The binder covered a mostly loop-built face of a bacterial 1,4-alpha-glucan branching enzyme, where arginines and a lysine lay alongside exposed phenylalanines and an acidic stretch. All structures and binding outcomes here were estimated by computation, and none was measured.

Target sequence: MSSAHPETDHDRIREWAESHGGRPAKVETEGEGGILRLDFQEPDEDLIEIDWTEFFEIFEDRKLALLLPEGRDSRFNKFVSRD

Starting antibody Fv: VH: EVQLQQSGPELVRPGASMKISCKASGYTFTAYDMNWVKQSHGKNLEWIGLIDPLLGSTSYNQKFKGKATLTVDKSSSTAYMELLSLTSEDSAVYYCARMITGNPGLTAMDYWGQGTTLTVSS VL: QAVVTQESALTTSPGETVTLTCRSSTGALTTDDYVNWVQEKPDHLFTGLIGGENARLPGVPARFSGSLIGDKAALTITGAQTEDEAIYFCALVSFDTTVFGGGTKLTVL

Computed backbone of the complex, before any changes:
């Protein structure tokens, strides 16, 4: 499996997402804030599209990083804890 | 409705090359990776590789580097696999399969083509 | 390259719960391994069932569920039906490689 790197810079995440056809989104949960996603318009989930401001508020509150692929360019991404 | 329609069965001679097509319909072609899979002896599956029709990037199983070449034609929503220097070991059924990539919670080969039977005879 | 191992065959009866397993030669499977489950019916009819993080794909009946049990991945069919007779493959999927298991033939009698 090609390696991936964690990214935390907001501008880099937004630029990567937009250049790969992704838009900021979440899945509602019973808890606060929901679960972050990037929406690439793949199969239906109950996604709620949000703006980048709300996206990064949740991202920072949950202390997330976004694993982005190295090597082959891909839409693959995964939200992980910073620590 | 999502469909992947593959080209029909082929009978070819050893040493030849051939190209299998996989025409996609019912979804946005460039939004999904396209995988190719070999099925030998009616059971065993081997992943050959994939192509991202949006980005043009490819990845190959090391076993199939130099054997298979993957391309797409965005204007016709069609993926292609060319197999080179055919031998009897290449006789198999070949499938295209689209893949959800941008959502790791759903990353999956969800829809498959009907298969293309290749027979390499001497 | 990893070797992915599945039971070669299992038999169940309608209404019973059956669990198929999937093991990797390279170590315990985790949620980072994006295990897929795919069903093959006659003739060469392949359908995805379970995707990354054990998600059931849209349109897949609720009786199918994916899980991690110990160091293996598992596909459980709760209340098997006669139409579930098929070959089931697991696959380790990543954004740049996929490795298939040998497949499990499930018979429903």
């Amino acid at each position: 499996m090609s390696s991936a790197h964690p990214e935390t810079d907001h501008d880099r995440i937004r630029e990567w997402a937009e250049s790969h056809g992704g838009r900021p989104a979440k899945v509602e949960t019973e808890g606060e804030g929901g679960i972050l996603r990037l929406d690439f318009q793949e199969p239906d989930e109950d996604l709620i599209e949000i703006d980048w401001t709300e996206f990064f508020e949740i991202f920072e509150d949950r202390k997330l990083a976004l694993l982005l692929p190295e090597g082959r360019d891909s839409r693959f991404n995964k939200f992980v804890s910073r620590d | 409705e999502v469909q992947l329609q593959q080209s029909g069965p082929e009978l070819v001679r050893p040493g030849a090359s051939m190209k299998i097509s996989c025409k996609a319909s019912g979804y946005t072609f460039t939004a999904y990776d396209m995988n190719w899979v070999k099925q030998s002896h009616g059971k065993n599956l081997e992943w050959i590789g994939l192509i991202d029709p949006l980005l043009g990037s490819t990845s190959y199983n090391q076993k199939f580097k130099g054997k298979a070449t993957l391309t797409v034609d965005k204007s016709s929503s069609t993926a292609y696999m060319e197999l080179l220097s055919l031998t009897s070991e290449d006789s198999a059924v070949y499938y295209c399969a689209r893949m959800i990539t941008g959502n790791p919670g759903l990353t999956a080969m969800d829809y498959w083509g009907q298969g293309t039977t290749l027979t390499v005879s001497s | 390259q990893a070797v992915v191992t599945q039971e070669s065959a299992l038999t169940t009866s309608p209404g019973e719960t059956v669990t198929l397993t999937c093991r990797s030669s390279t170590g315990a499977l985790t949620t980072d391994d994006y295990v897929n489950w795919v069903q093959e019916k006659p003739d060469h009819l392949f359908t995805g069932l379970i995707g990354g993080e054990n998600a059931r794909l849209p349109g897949v009946p609720a009786r199918f569920s994916g899980s991690l049990i110990g160091d293996k991945a598992a596909l459980t069919i709760t209340g098997a039906q006669t139409e579930d007779e098929a070959i089931y493959f697991c696959a380790l999927v990543s954004f740049d490689t996929t490795v298939f298991g040998g497949g499990t033939k499930l018979t429903v009698l």

Binder residues are marked HC (heavy chain) or LC (light chain) and numbered sequentially along each chain. Unmarked residues belong to the target. A script chose the mutations, and each design was compared with the current lead, initially the starting antibody.

## Design 1: HC S57W, HC P104T, HC L106M

HC S57 hydrogen-bonded to R72 and the D73 backbone, HC P104 rested against F76, N77 and K78, and HC L106 had no consistent contact. Replacing them was predicted to impair binding. No reliable complex emerged, though tryptophan may have been too bulky for the serine's niche.

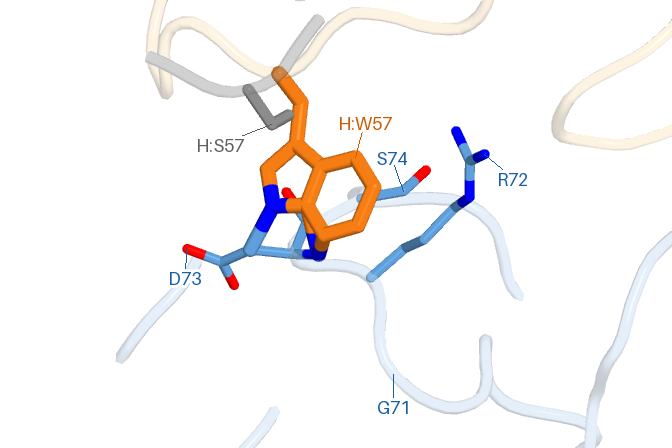
HC S57W near G71, R72, D73 and S74, with the old side chain gray, the new one orange and target residues blue. In every panel, a dashed line is a polar contact in that particular model; only those that persist from model to model count as bonds in the text.

## Design 2: HC S57R, HC T101I, LC E53K

Alongside HC S57, this design changed HC T101, which touched F76 and bonded to E42 through its backbone, and LC E53, which grazed K78. The combination was computed to be unfavorable. Its placement was uncertain, but new positive charges near R72 and K78 could have been repelled.

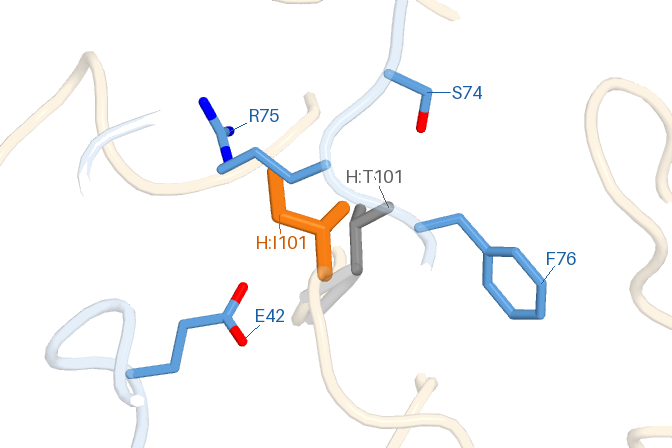
HC T101I, overlaid on the earlier pose, with E42, S74, R75 and F76.

## Design 3: HC G102Y

HC G102, in CDR-H3, made backbone hydrogen bonds to E42 and N77. Tyrosine was predicted to improve binding, and this design became the lead. The ring settled against F40 and E42, while HC L54 reached R75 and LC Y34 bonded to K78. These gains apparently outweighed several lost backbone bonds and the lost salt bridge between HC D33 and R75.

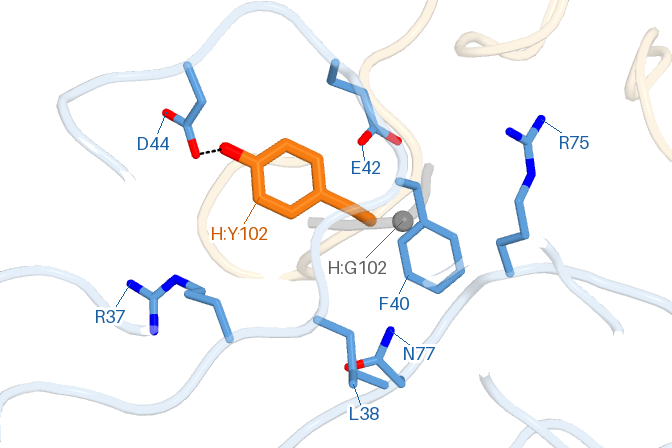
HC G102Y among R37, F40, E42, D44, R75 and N77.

## Design 4: HC L54F, LC A55S

HC L54 lay against R75, while LC A55 had no regular target partner. The pair was computed to be strongly unfavorable. With no dependable model of the complex, contacts offered no explanation.

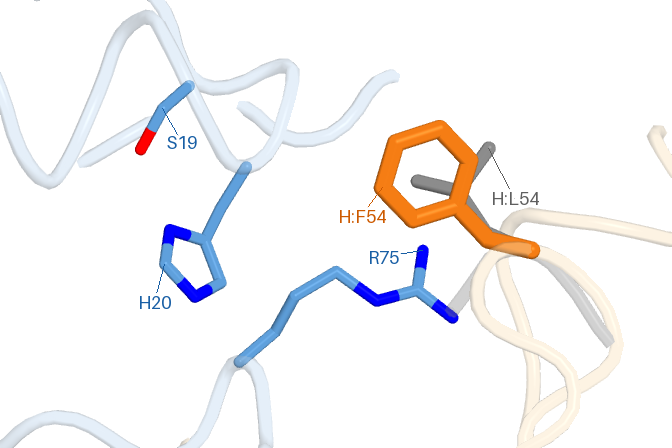
HC L54F, overlaid on the earlier pose, beside S19, H20 and R75.

## Design 5: HC P53I, HC T58N, HC Y102I

HC P53 and HC T58 only brushed R75 and R72, respectively, whereas HC Y102 covered F40 and E42. Together the mutations were predicted to impair binding. The binder could not be placed reliably, and losing the proline may have disturbed CDR-H2.

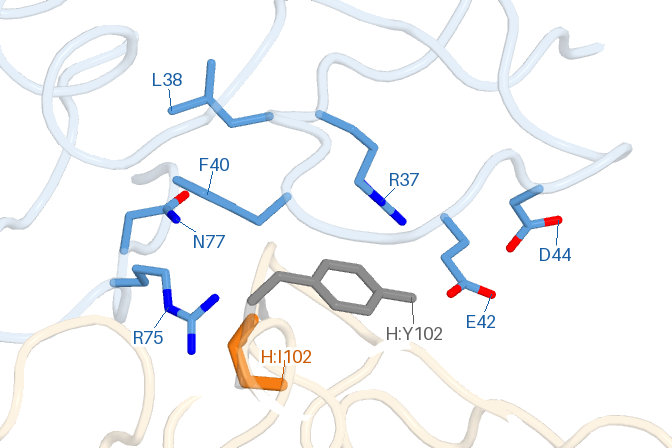
HC Y102I with R37, F40, E42, D44, R75 and N77.

## Design 6: HC L50I, HC Y102A, LC F95Y

HC L50 touched R72, and HC Y102 touched F40 and E42. LC F95 nestled among S2, P69, S74 and F76, bonding to R72 through its backbone. This trio was computed to be favorable and was carried forward.

LC Y95 hydrogen-bonded to the backbones of S3, E70 and G71, suggesting that its hydroxyl suited the exposed peptide groups, although its contribution was not isolated. HC I50 stayed on R72, and HC A102 met F40 and R75, so a ring there was evidently dispensable. LC E53 gained a salt bridge to K78, and LC D96 traded its salt bridge with R72 for a bond to that residue's backbone.

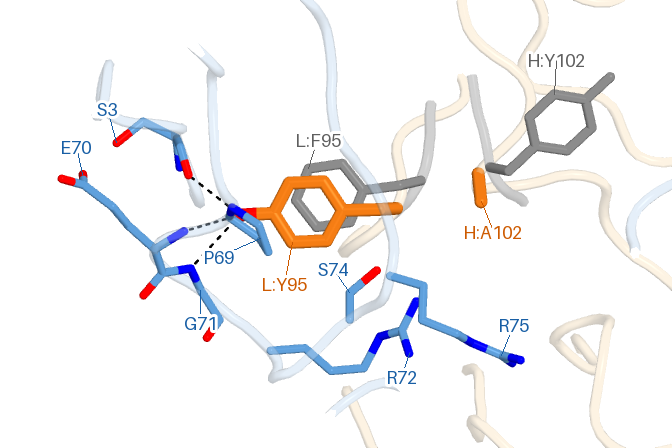
LC F95Y and HC Y102A with S3, P69, E70, G71, R72, S74 and R75.

## Design 7: HC P53G

HC P53 made only glancing contact with R75. Glycine in its place was predicted to impair binding severely. It had no lasting target contact, and the binder adopted a different pose. The rigid proline probably mattered by shaping CDR-H2 so that its neighbors could reach the target.

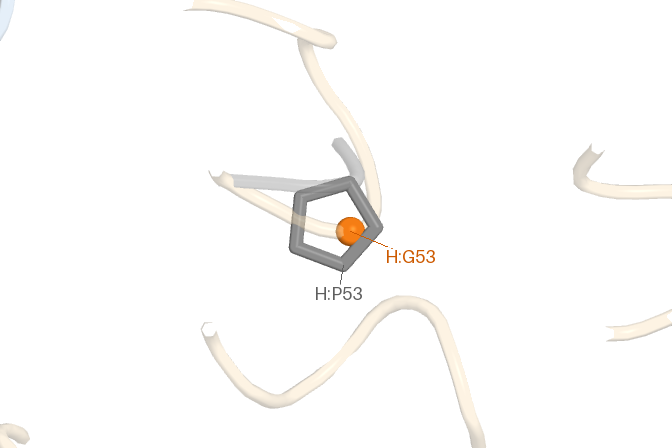
HC P53G, with the old binder overlaid on the new pose and no target residue near enough to draw.

## Design 8: HC D33E, HC S57T

HC D33 formed salt bridges with R72 and R75, and HC S57 sat against R72 and D73, bonding to the latter's backbone. These chemically conservative mutations were computed to be highly unfavorable. No trustworthy pose resulted, and perhaps the site had little room for a longer acid or an extra methyl group.

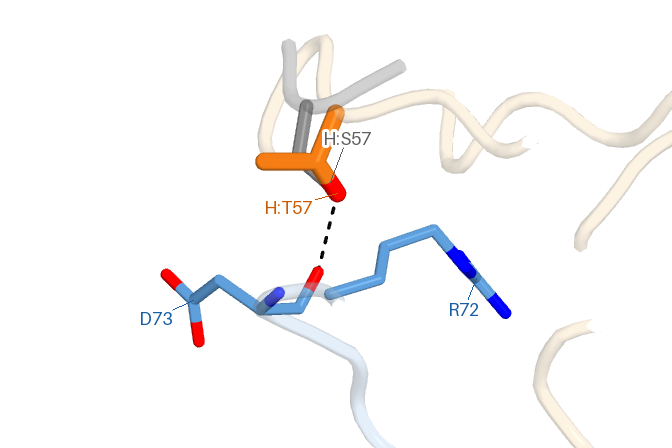
HC S57T beside R72 and D73.

## Design 9: HC L54F, HC G105R

HC L54 leaned on R75, and HC G105 had no stable contact. The pair was predicted to improve binding and became the current lead. HC F54 spread across H20, G21 and R75, a plausible benefit of a broad, flat ring. HC R105 came close to the like-charged R37, and LC E53 lost its salt bridge with K78. Since HC L54F also appeared in design 4, its effect may have depended on the accompanying changes.

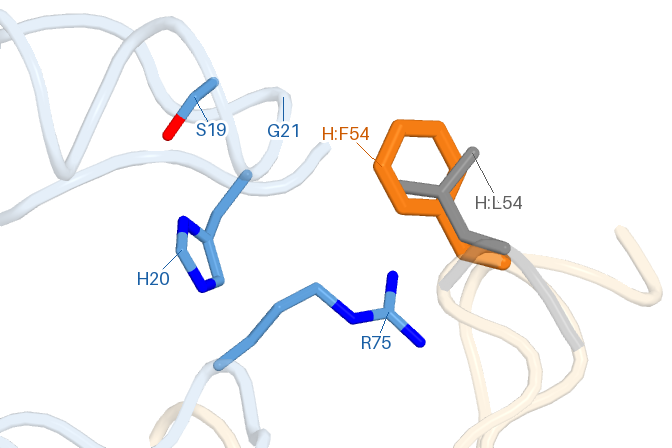
HC L54F with S19, H20, G21 and R75.

## Design 10: HC S57N, LC D32Y

HC S57 bonded to R72 and the D73 backbone, while LC D32 paired with K78. Changing both was computed to be very unfavorable. HC N57 kept the D73 bond but lost the one to R72, and LC Y32 found no steady partner. New backbone bonds to E42 and R75 apparently could not make up for these losses and reduced packing on S74, R75 and F76.

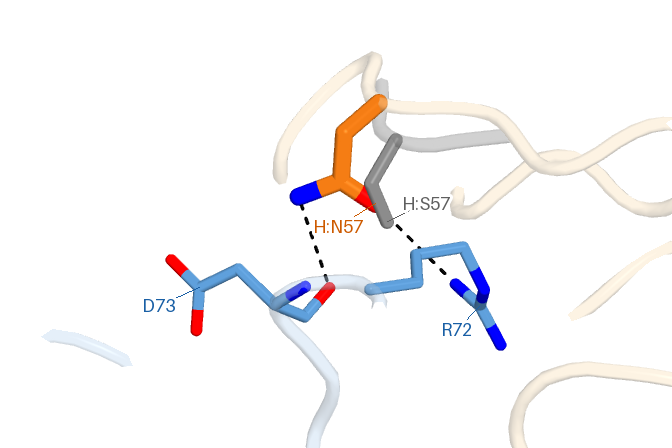
HC S57N next to R72 and D73.

## Design 11: HC T101W

By now HC T101 only skimmed R72, S74 and F76. Tryptophan was predicted to impair binding. It reached F76, as did LC Y34, but HC P104 lost that contact and HC A102 lost both R75 and its bond to N77. The large ring seemed to displace useful parts of its own loop.

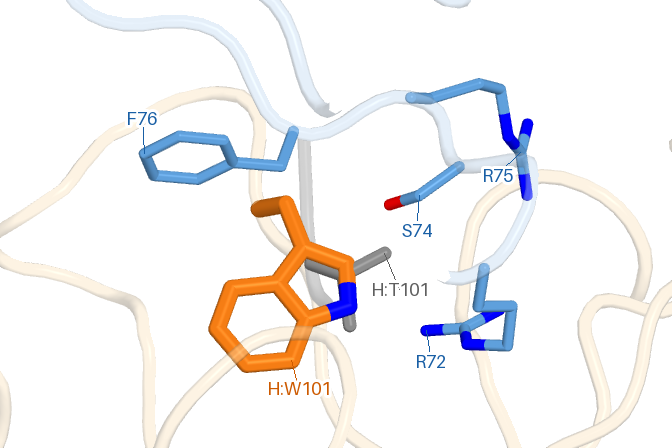
HC T101W with R72, S74, R75 and F76.

## Design 12: HC D52L, LC Y95G

HC D52 formed a salt bridge with R75, and LC Y95 made extensive contacts around P69–F76. The mutations were predicted to impair binding sharply. The complex could not be modelled reliably, plausibly because a charge partner and an aromatic anchor vanished together.

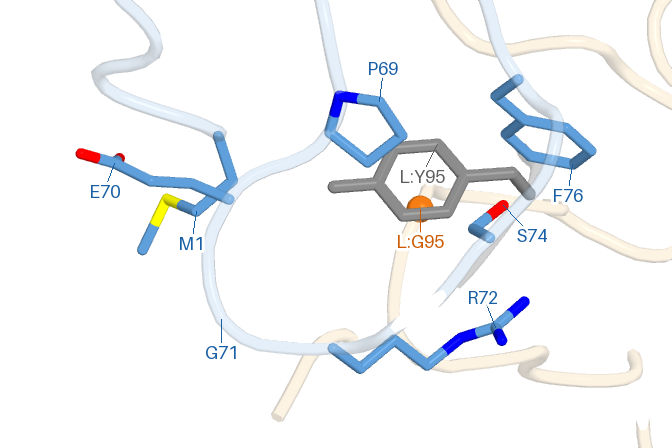
LC Y95G with P69, E70, G71, R72, S74 and F76.

## Design 13: HC A31V, HC Y32K, HC S57F

HC A31 lightly touched F40–E42 and R75, HC Y32 rested on P43, and HC S57 held R72 and D73. This set was computed to be strongly unfavorable. HC V31 met E42 and HC K32 paired with D44, but HC F57 touched only D73 and lacked the serine's hydrogen bonds. HC F54 lost H20, and HC L55 lost D73 and S74, suggesting that CDR-H2 had been pushed away.

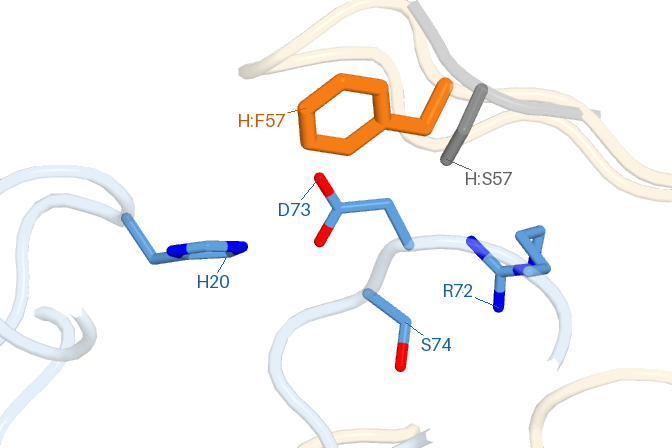
HC S57F near H20, R72, D73 and S74.

## Design 14: HC D52Y, LC Y95F

HC D52 countered the charge of R75, while LC Y95 bonded to the S3, E70 and G71 backbones. A large impairment of binding was predicted. HC Y52 lay on R75 and bonded to the H20 backbone, and LC F95 shifted toward A4, L67 and L68 without its former hydrogen bonds. HC D33 and HC I50 also lost R72. The new packing was probably a poor substitute for the polar network.

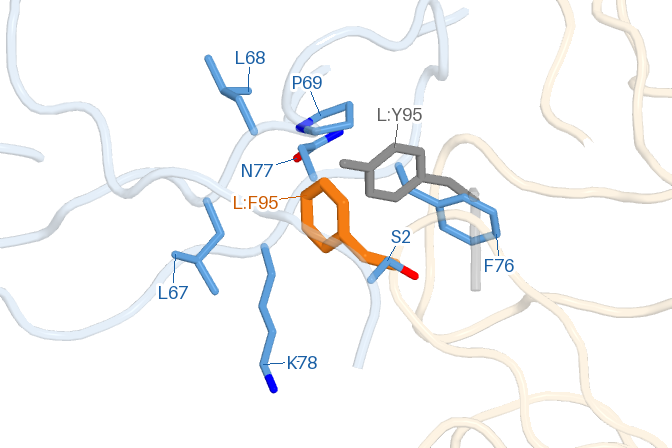
LC Y95F, with the old binder overlaid on the new pose, near L67, L68, P69 and F76.

## Design 15: LC D96Y

LC D96 hydrogen-bonded to the R72 backbone. Tyrosine here was computed to be unfavorable. It engaged S2 instead, and neighboring LC Y95 lost its packing against G71. A small acid may have fitted this arginine-bearing loop better.

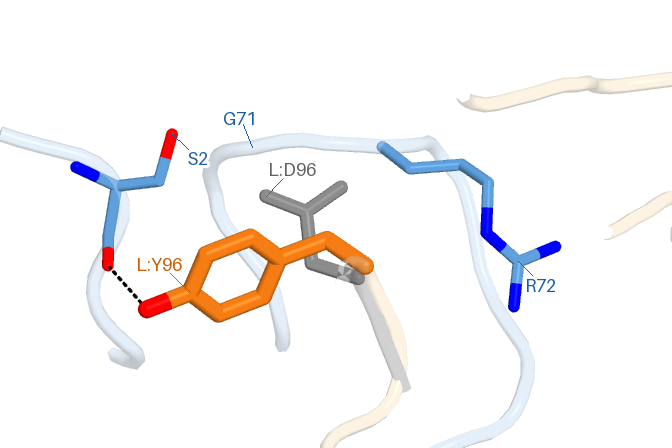
LC D96Y with S2, G71 and R72.

## Design 16: HC A102S, HC T107S

HC A102 touched F40 and R75 and bonded to N77 through its backbone, while HC T107 had no persistent contact. The two serines were predicted to improve binding and were kept. Both positions' contacts were unchanged, leaving the gain unexplained.

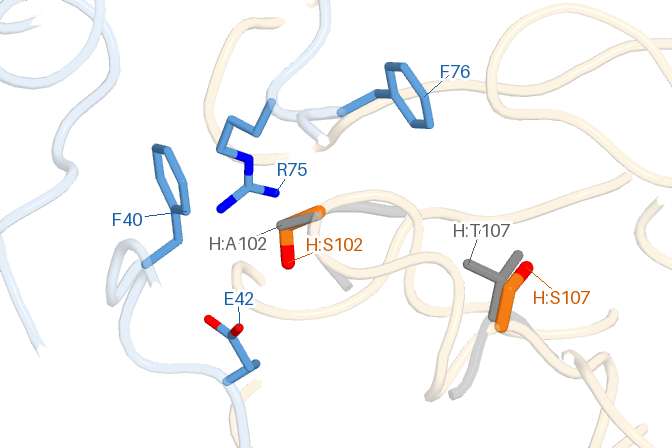
HC A102S and HC T107S with F40, E42, R75 and F76.

## Design 17: HC D33G, HC S57G, LC Y95N

All three original residues engaged R72, with HC D33 also holding R75, HC S57 holding D73 and LC Y95 reaching P69–G71. Their replacement was computed to be very unfavorable. No credible pose remained, likely because R72 lost support from several sides at once.

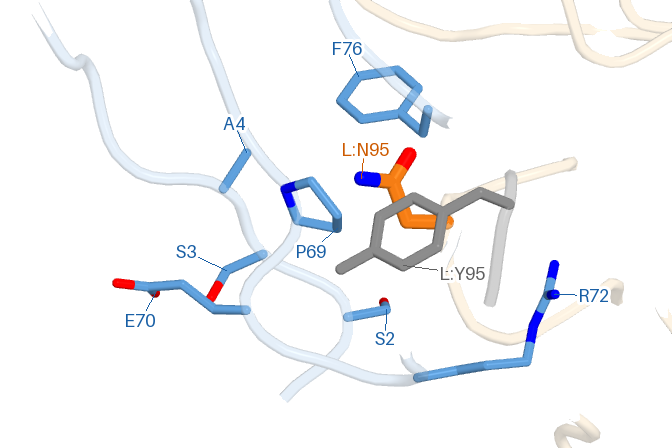
LC Y95N, overlaid on the earlier pose, with S2, S3, P69, E70, R72 and F76.

## What the target wanted

Design 16 was the best overall, with a confidently modelled interface and a large predicted improvement in binding over the start. It carried HC L50I, HC L54F, HC G102S, HC G105R, HC T107S and LC F95Y.

Final sequence: VH: EVQLQQSGPELVRPGASMKISCKASGYTFTAYDMNWVKQSHGKNLEWIGIIDPFLGSTSYNQKFKGKATLTVDKSSSTAYMELLSLTSEDSAVYYCARMITSNPRLSAMDYWGQGTTLTVSS VL: QAVVTQESALTTSPGETVTLTCRSSTGALTTDDYVNWVQEKPDHLFTGLIGGENARLPGVPARFSGSLIGDKAALTITGAQTEDEAIYFCALVSYDTTVFGGGTKLTVL

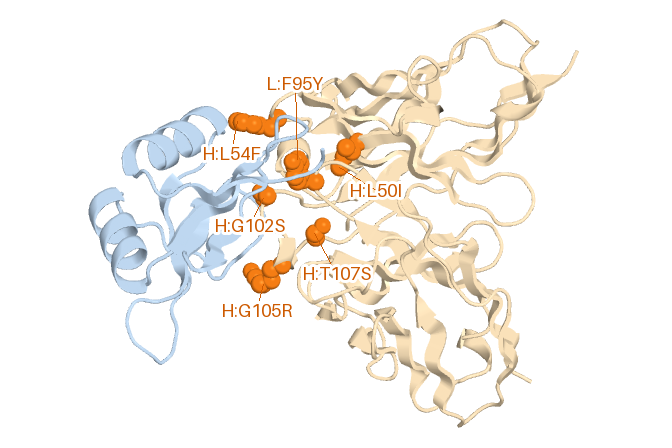
The final complex, with the target pale blue, the binder pale orange and side chains that differ from the start as orange spheres.

The predictions favored short acids facing the target's positive charges: HC D33 for R72 and R75, HC D52 for R75, and LC D32 for K78. Around these, they favored tyrosine at LC 95 for packing and hydrogen bonds to the target's backbone, phenylalanine at HC 54 over H20 and R75, and aliphatic side chains at HC 50 and HC 55. A small serine sufficed at HC 102 beside F40, while HC R105 ended up paired with D44 despite its proximity to R37.

Every design that replaced HC S57 fared worse, though always with other mutations present, so serine remained the safest choice beside R72 and D73. Single mutations argued more directly against glycine in place of HC P53, tryptophan at HC 101 and tyrosine at LC 96. Overall, the predictions favored added packing only where it preserved the loop shapes and polar contacts around R72 and R75.